The target is an ester cyclase from Actinomycetes.

Target sequence: MTNDQLTRNKNLVADFIQDLFGKGDLTAVDRYLAADFVNHDPPFPGSPDGAAGMRGAAERFRTALPDWRTEVEHLVAEDDLVVEHFHARGTHVGELFGQPGTGRTLTLRGVQIFRIAGDRIVERWGRLDEAGLHTQLTTPWAGGD

Starting minibinder: MLLTFDMEKNGKLYEVEAFIDDEGAIVLVIDKETGSLKAPKVLDYEDFEEEAEELMEDEDFEVEVDEDDTEEEAELKAKAQAIANELIKKL

Modelled complex:
């Protein structure tokens, strides 16, 4: 894999994440993901397979946190893989996982690994700090009276 | 669960981030001086436990313990340290 190809692969992943999660453009799943895209680690129980699951995750978070934004901590490409290590944050104003908006800033750290074929993302693995997110959603001290 | 801790090897500092649940683990090693992320290790849970146990039997393996950790955190951190140490050896 050439250095130019590795850079293109990194840019593809960064642009996908920014368009989908940063801008809330749900059409990004059709523009960046292959038709046969496989997500080996859907982020939440009951997530649909493939691209629909990625779209649903973005829609859920952007609805609950309209200012949701992701920042890349590390972005590394090797062979046909791109590793995206990130943190994200937003203001919790809408319902998320059964919890009505709390007004808190929620944060989420995670890692995603994408396989690239041609100009498309074909596979994903990932882990999120779900326990940390759950703690933030259920901790009773939320600044209320 | 996300476990974050430092490791030192051959005078270099690394940050380890281990994302672990009942289905598997992803272990990251980050060179703290350069900020460079090394290739992650992705394991299902059985492989994570098996590989960690094999690596922990190595006479050269040393466990770094944080007294503030719960028993579960310490156990998982030791396994993650074993995996990370092997990744660092291959750098």
């Amino acid at each position: 894999m050439t250095n130019d190809q590795l850079t293109r692969n990194k840019n593809l992943v960064a642009d996908f994440i920014q368009d989908l999660f940063g801008k809330g453009d749900l059409t990004a799943v059709d523009r960046y993901l292959a038709a046969d895209f496989v997500n080996h680690d859907p982020p939440f129980p009951g997530s649909p397979d493939g691209a629909a699951g990625m779209r649903g995750a973005a829609e859920r978070f952007r609805t609950a946190l309209p200012d949701w934004r992701t920042e890349v901590e590390h972005l590394v490409a090797e062979d046909d893989l791109v590793v995206e290590h990130f943190h994200a944050r937003g203001t919790h104003v809408g319902e998320l996982f059964g919890q009505p908006g709390t007004g808190r800033t929620l944060t989420l750290r995670g890692v995603q690994i994408f396989r690239i074929a041609g100009d498309r993302i074909v596979e994903r693995w990932g882990r999120l700090d779900e326990a940390g997110l759950h703690t933030q959603l259920t901790t009773p001290w939320a600044g209320g009276d | 669960m996300l476990l974050t801790f430092d490791m030192e090897k051959n005078g270099k500092l690394y940050e380890v981030e281990a994302f672990i649940d009942d289905e598997g683990a992803i272990v990251l090693v980050i060179d703290k001086e350069t900020g460079s992320l090394k290739a992650p290790k992705v394991l299902d849970y059985e492989d994570f436990e098996e590989e960690a146990e094999e690596l922990m039997e190595d006479e050269d393996f040393e466990v770094e313990v944080d007294e503030d950790d719960t028993e579960e955190e310490a156990e998982l951190k030791a396994k993650a340290q074993a995996i990370a140490n092997e990744l660092i050896k291959k750098l």

Nothing here has been measured: all structures and effects on binding are computed predictions.

Should E17R and E23Q be made in the starting binder, recognition of the target is predicted to deteriorate. E17, on strand 2, hydrogen-bonds to the target's H85 and forms a salt bridge with its R109, while loop residue E23 only grazes target R127. The mutant cannot be placed reliably. An arginine facing R109 could be repelled, though the mutations are not separated. The start remains the template, the best design so far, on which the next is built.

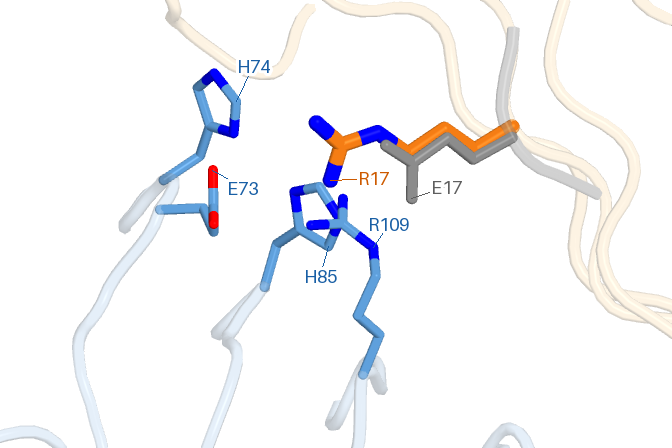
E17R overlaid on the template's pose near target E73, H74, H85 and R109, with the old side chain gray, the new one orange and target residues blue. These views use one predicted model apiece and draw its polar contacts as dashes; the discussion ignores those that don't recur across predictions.

D21T, applied to the template, yields a much looser predicted binder. On strand 2, D21 rests against the target's R127 and pairs with its charge. Neutral threonine cannot keep that salt bridge, which may be why no dependable binding arrangement emerges.

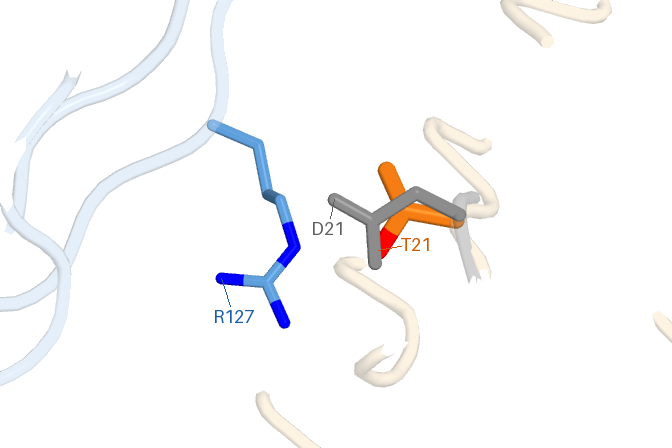
D21T overlaid on the template's pose beside target R127.

L28N is expected to weaken the complex greatly. L28, on strand 3, lies against the target's H85 and V111, and with asparagine there the binder's placement becomes uncertain. A polar amide is probably a poor replacement for leucine's greasy surface.

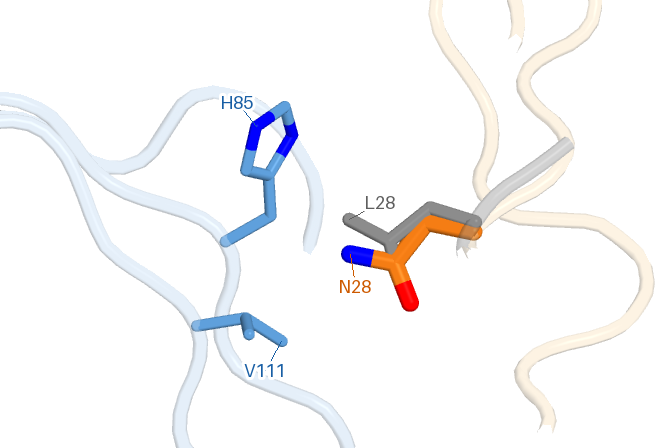
L28N overlaid on the template's pose beside target H85 and V111.

Under G35N, predicted affinity goes up sharply. G35, on strand 4, reaches the target's H74 through a backbone hydrogen bond. Asparagine keeps that bond and adds one from its side chain, likely securing this edge of the interface. This design becomes the template.

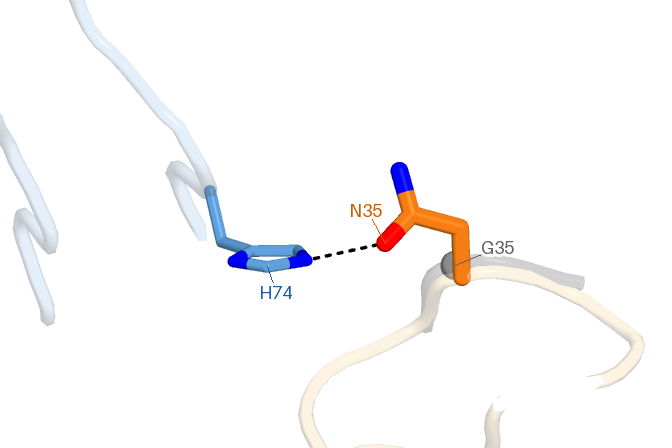
G35N beside target H74.

With L37Y, the design falls far behind the template in predicted binding. L37, also on strand 4, nestles against the target's H74, V76 and V83. The tyrosine version finds no convincing fit, perhaps because its ring is too bulky for this spot.

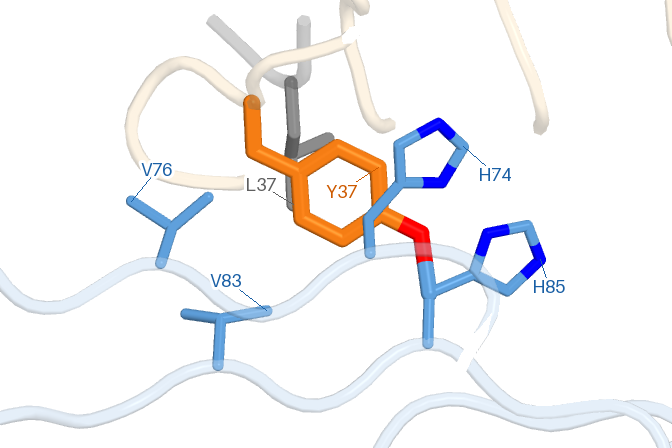
L37Y among target H74, V76, V83 and H85.

Make E23K and V42L together, and recognition is predicted to improve. In the binder's loop, K23 trades a glancing contact with target R127 for a salt bridge to target D41 and a hydrogen bond to the backbone of target H40. On strand 4, V42 hardly reaches the target's I113 and W125, whereas the longer leucine settles against W125. Either mutation could be responsible, and both join the template.

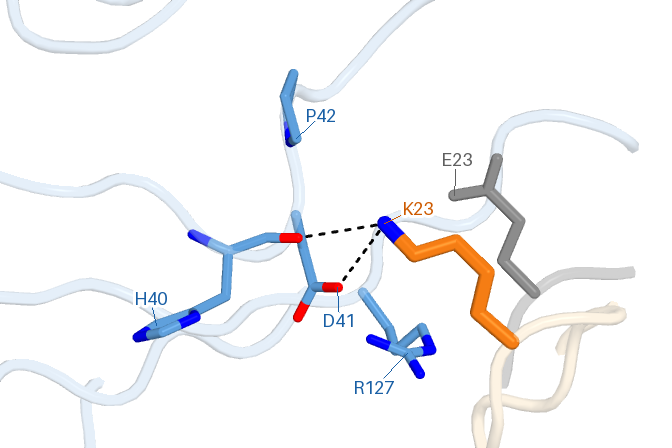
E23K near target H40, D41, P42 and R127.

I30A yields a far looser binder in the prediction. I30, on strand 3, leans on the target's H74, but alanine scarcely reaches it. Covering that ring with a sizeable nonpolar side chain appears to matter.

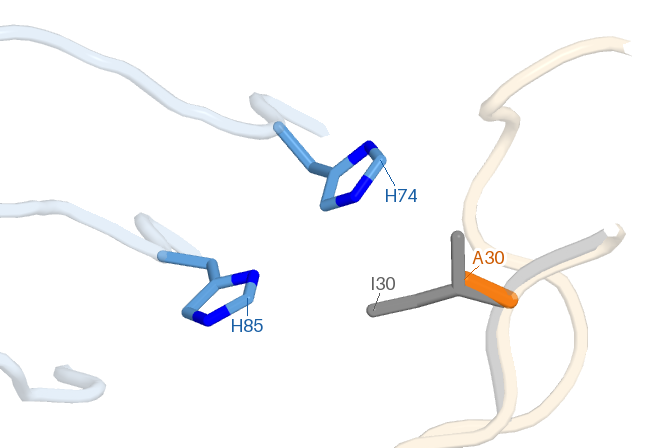
I30A beside target H74 and H85.

I30N is expected to weaken the complex severely. Asparagine stays against target H74 and even hydrogen-bonds to it, but binder N35 loses its backbone bond to H74 and binder L37 loses touch with target V83. Together with the alanine result, this suggests that isoleucine's shape and nonpolar bulk count for more than an added polar contact.

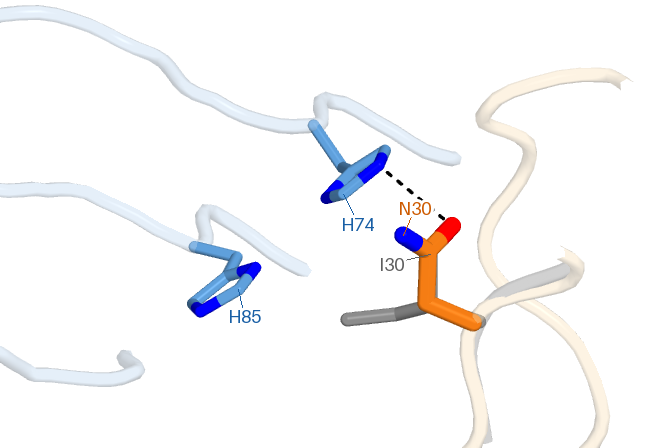
I30N beside target H74 and H85.

The computed effect of E17N with F19R is a steep drop in target engagement. In the template, E17 bonds with the target's H85 and R109, and its strand 2 neighbor F19 spreads over target R109, G110, V111 and R127. The mutant has no trustworthy placement. Losing the salt bridge could hurt, as could putting a positive charge between arginines.

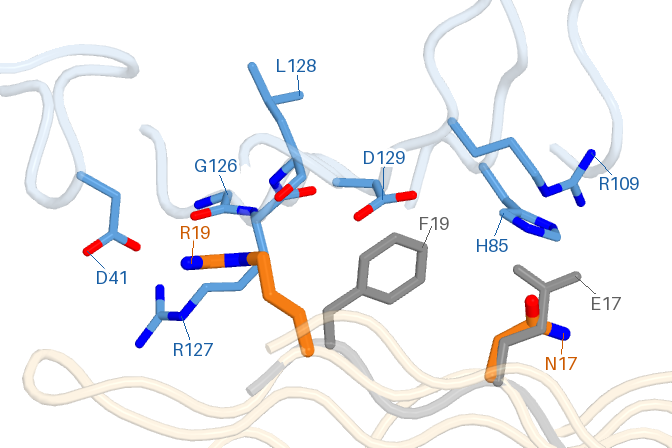
F19R and E17N overlaid on the template's pose near target H85, R109, R127 and their neighbors.

Under L2I and S36D, predicted affinity goes down. On strand 1, isoleucine meets the target's R109 and D129 just as leucine does, and position 36 on strand 4 only skims target H74 either way. Elsewhere, binder F19 leaves target R109, binder K23 exchanges its hydrogen bond to target H40 for one to R127, and binder I26 gains target I113. These mixed shifts do not clearly explain the decline.

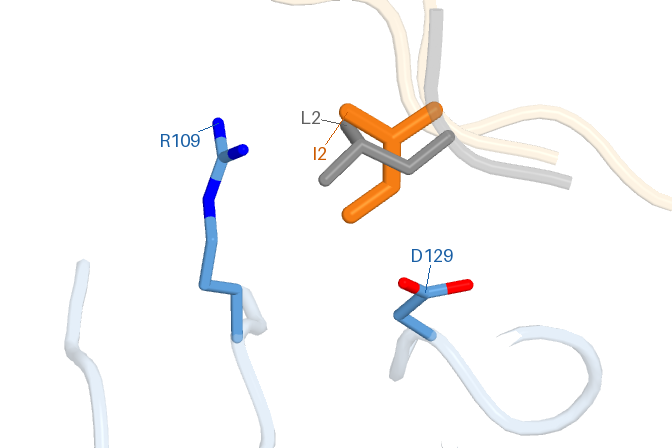
L2I beside target R109 and D129.

The design carrying L2Y and I26W is predicted to underperform the template by a wide margin. Y2 keeps target R109 but loses D129. On strand 3, I26 sits against the target's V111, G126 and R127, while tryptophan swaps G126 for G110 and hydrogen-bonds to the R127 backbone. Binder F19 shifts from target R109 and G110 toward L128 and D129, and binder E17 loses its salt bridge. One or both larger rings may be displacing their neighbors.

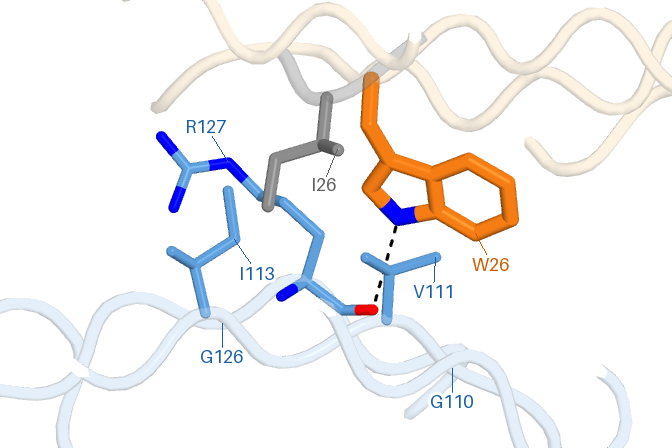
I26W among target G110, V111, I113, G126 and R127.

If A25V and I26T are made on strand 3, modelled recognition deteriorates badly. Position 25 loses its faint contact with target R127. T26 keeps target V111 and R127, hydrogen-bonding to the latter, but gives up G126. Binder F19 also leaves target V111, binder D21 no longer rests against R127, and binder K23 loses its bond to target H40. The new hydrogen bond apparently cannot repay the looser fit.

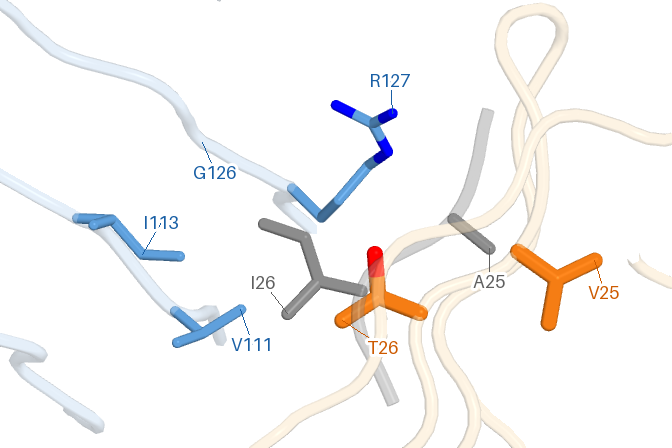
I26T and A25V near target V111, I113, G126 and R127.

P40V gives a tighter predicted binder. Proline and valine at this strand 4 position both touch the target's V83, and binder K23 actually loses its links to target H40 and D41, so the contacts do not account for the gain. Valine generally suits a strand better than proline, which may contribute. P40V is carried into the template.

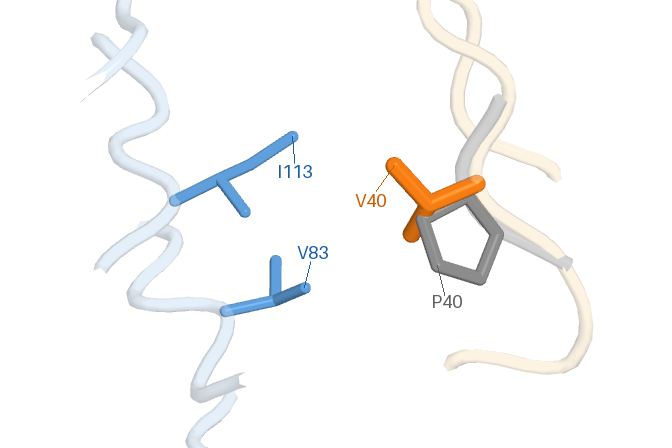
P40V beside target V83 and I113.

L37E is expected to leave the complex much weaker. L37 lies against the target's H74 and V76 in this template, whereas glutamate makes no lasting contact. Binder K38 picks up V76, but binder N35 loses its bonds to H74 and binder L28 leaves target V111. As with tyrosine, the likely lesson is that this patch prefers a moderately sized nonpolar side chain.

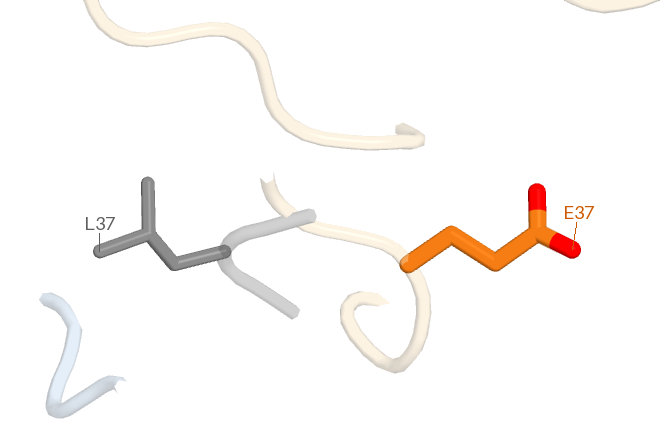
L37E, with the earlier binder overlaid on the new pose.

With A25V alone, computed target engagement is comparable to the template's. Either side chain just brushes target R127, and new backbone hydrogen bonds from binder L2 to target D129 and binder G24 to R127 bring no clear benefit. The template keeps A25. This points to I26T as the likely problem in the earlier pair, although that design lacks P40V.

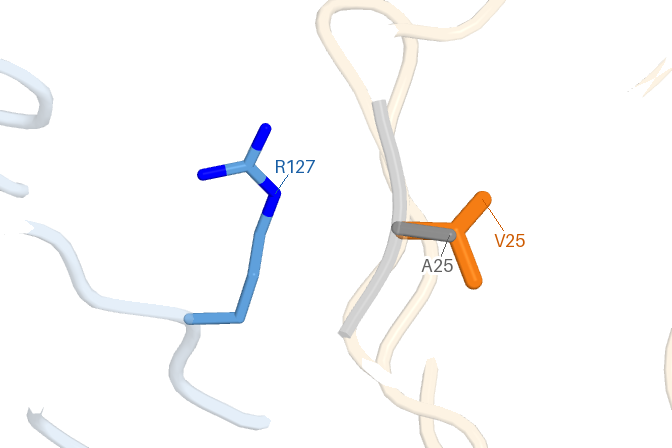
A25V beside target R127.

Under L28Y and L42S, predicted affinity falls steeply. The template's L28 covers target H85 and V111, and its L42 meets target W125. The mutant cannot be positioned with confidence. Tyrosine may crowd the first site and serine may leave the second bare, but their effects cannot be told apart.

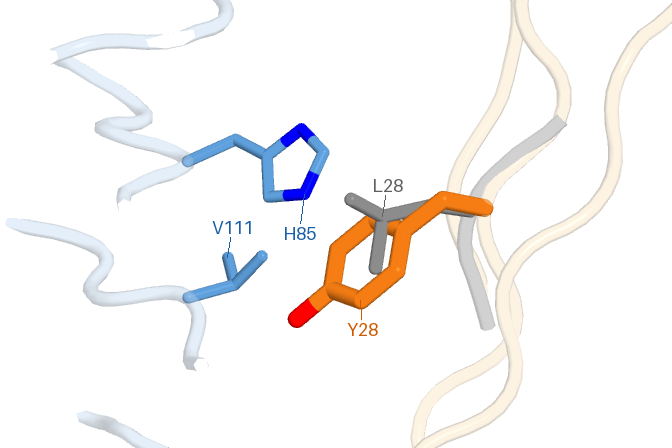
L28Y beside target H85 and V111.

M1L with F19D ranks far below the template in predicted binding. M1, on strand 1, has only a marginal contact with target D129, while F19 spans the target's R109, G110, V111, R127 and L128. No reliable complex emerges. Replacing that broad ring with a small acid is the likelier cause, though it is not tested alone.

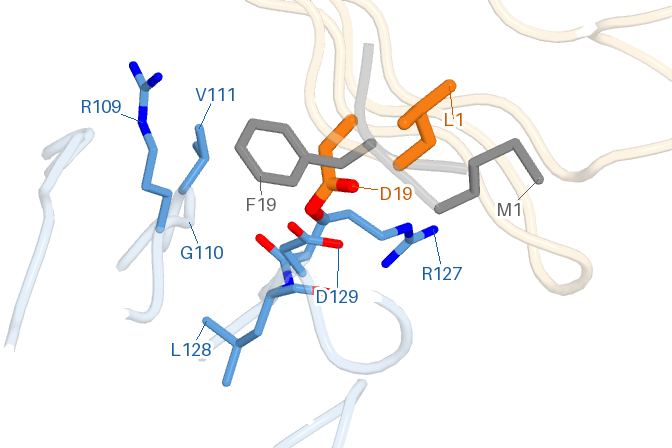
F19D and M1L near target R109, G110, V111, R127, L128 and D129.

Should F19R be made by itself, recognition is predicted to deteriorate drastically. Without the ring lying across the target's R109 to V111, R127 and L128, the binder has no well-defined position. F19R is therefore damaging even without E17N. Since designs with either charge here fare poorly, the site probably needs a broad nonpolar surface.

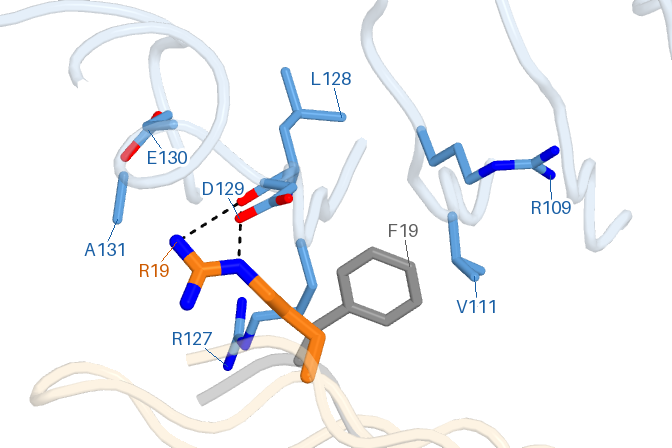
F19R near target R109, V111, R127, L128 and D129.

The best design overall carries E23K, G35N, P40V and L42 in place of V42. It is predicted to bind far better than the start, with a confidently modelled interface.

Final sequence: MLLTFDMEKNGKLYEVEAFIDDKGAIVLVIDKETNSLKAVKLLDYEDFEEEAEELMEDEDFEVEVDEDDTEEEAELKAKAQAIANELIKKL

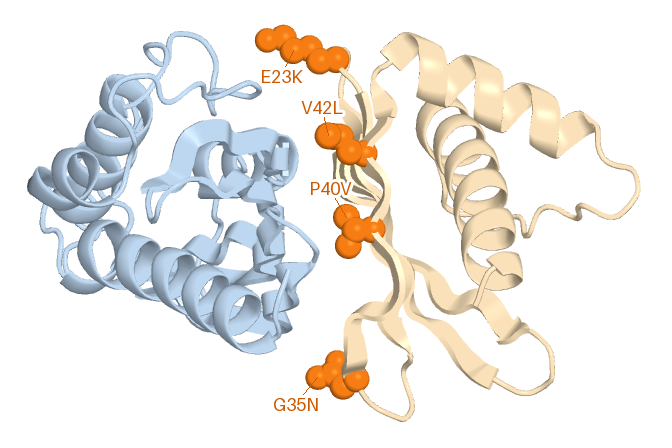
The final complex, with the target pale blue, the binder pale orange and the side chains that differ from the start as orange spheres.

Against this target, the predictions favor a binder that lays nonpolar side chains across the target's strands. Binder F19 covers the area around target R109, V111 and R127, binder I26 and L28 share target V111, and binder I30 and L37 meet target H74, with L37 also reaching V76. Binder V40 and L42 continue that surface over target V83 and W125, although the benefit of L42 is not separated from that of K23.

Around this core, the predictions favor matched polar partners: acids at binder positions 17 and 21 for the target's R109 and R127, and asparagine at 35 for its H74. They disfavor charge at binder positions 19 and 37, small or polar replacements at 28, 30 and probably 26, and a large ring at 37, possibly also at 26 and 28. An extra hydrogen bond looks most useful when it leaves the surrounding nonpolar fit intact.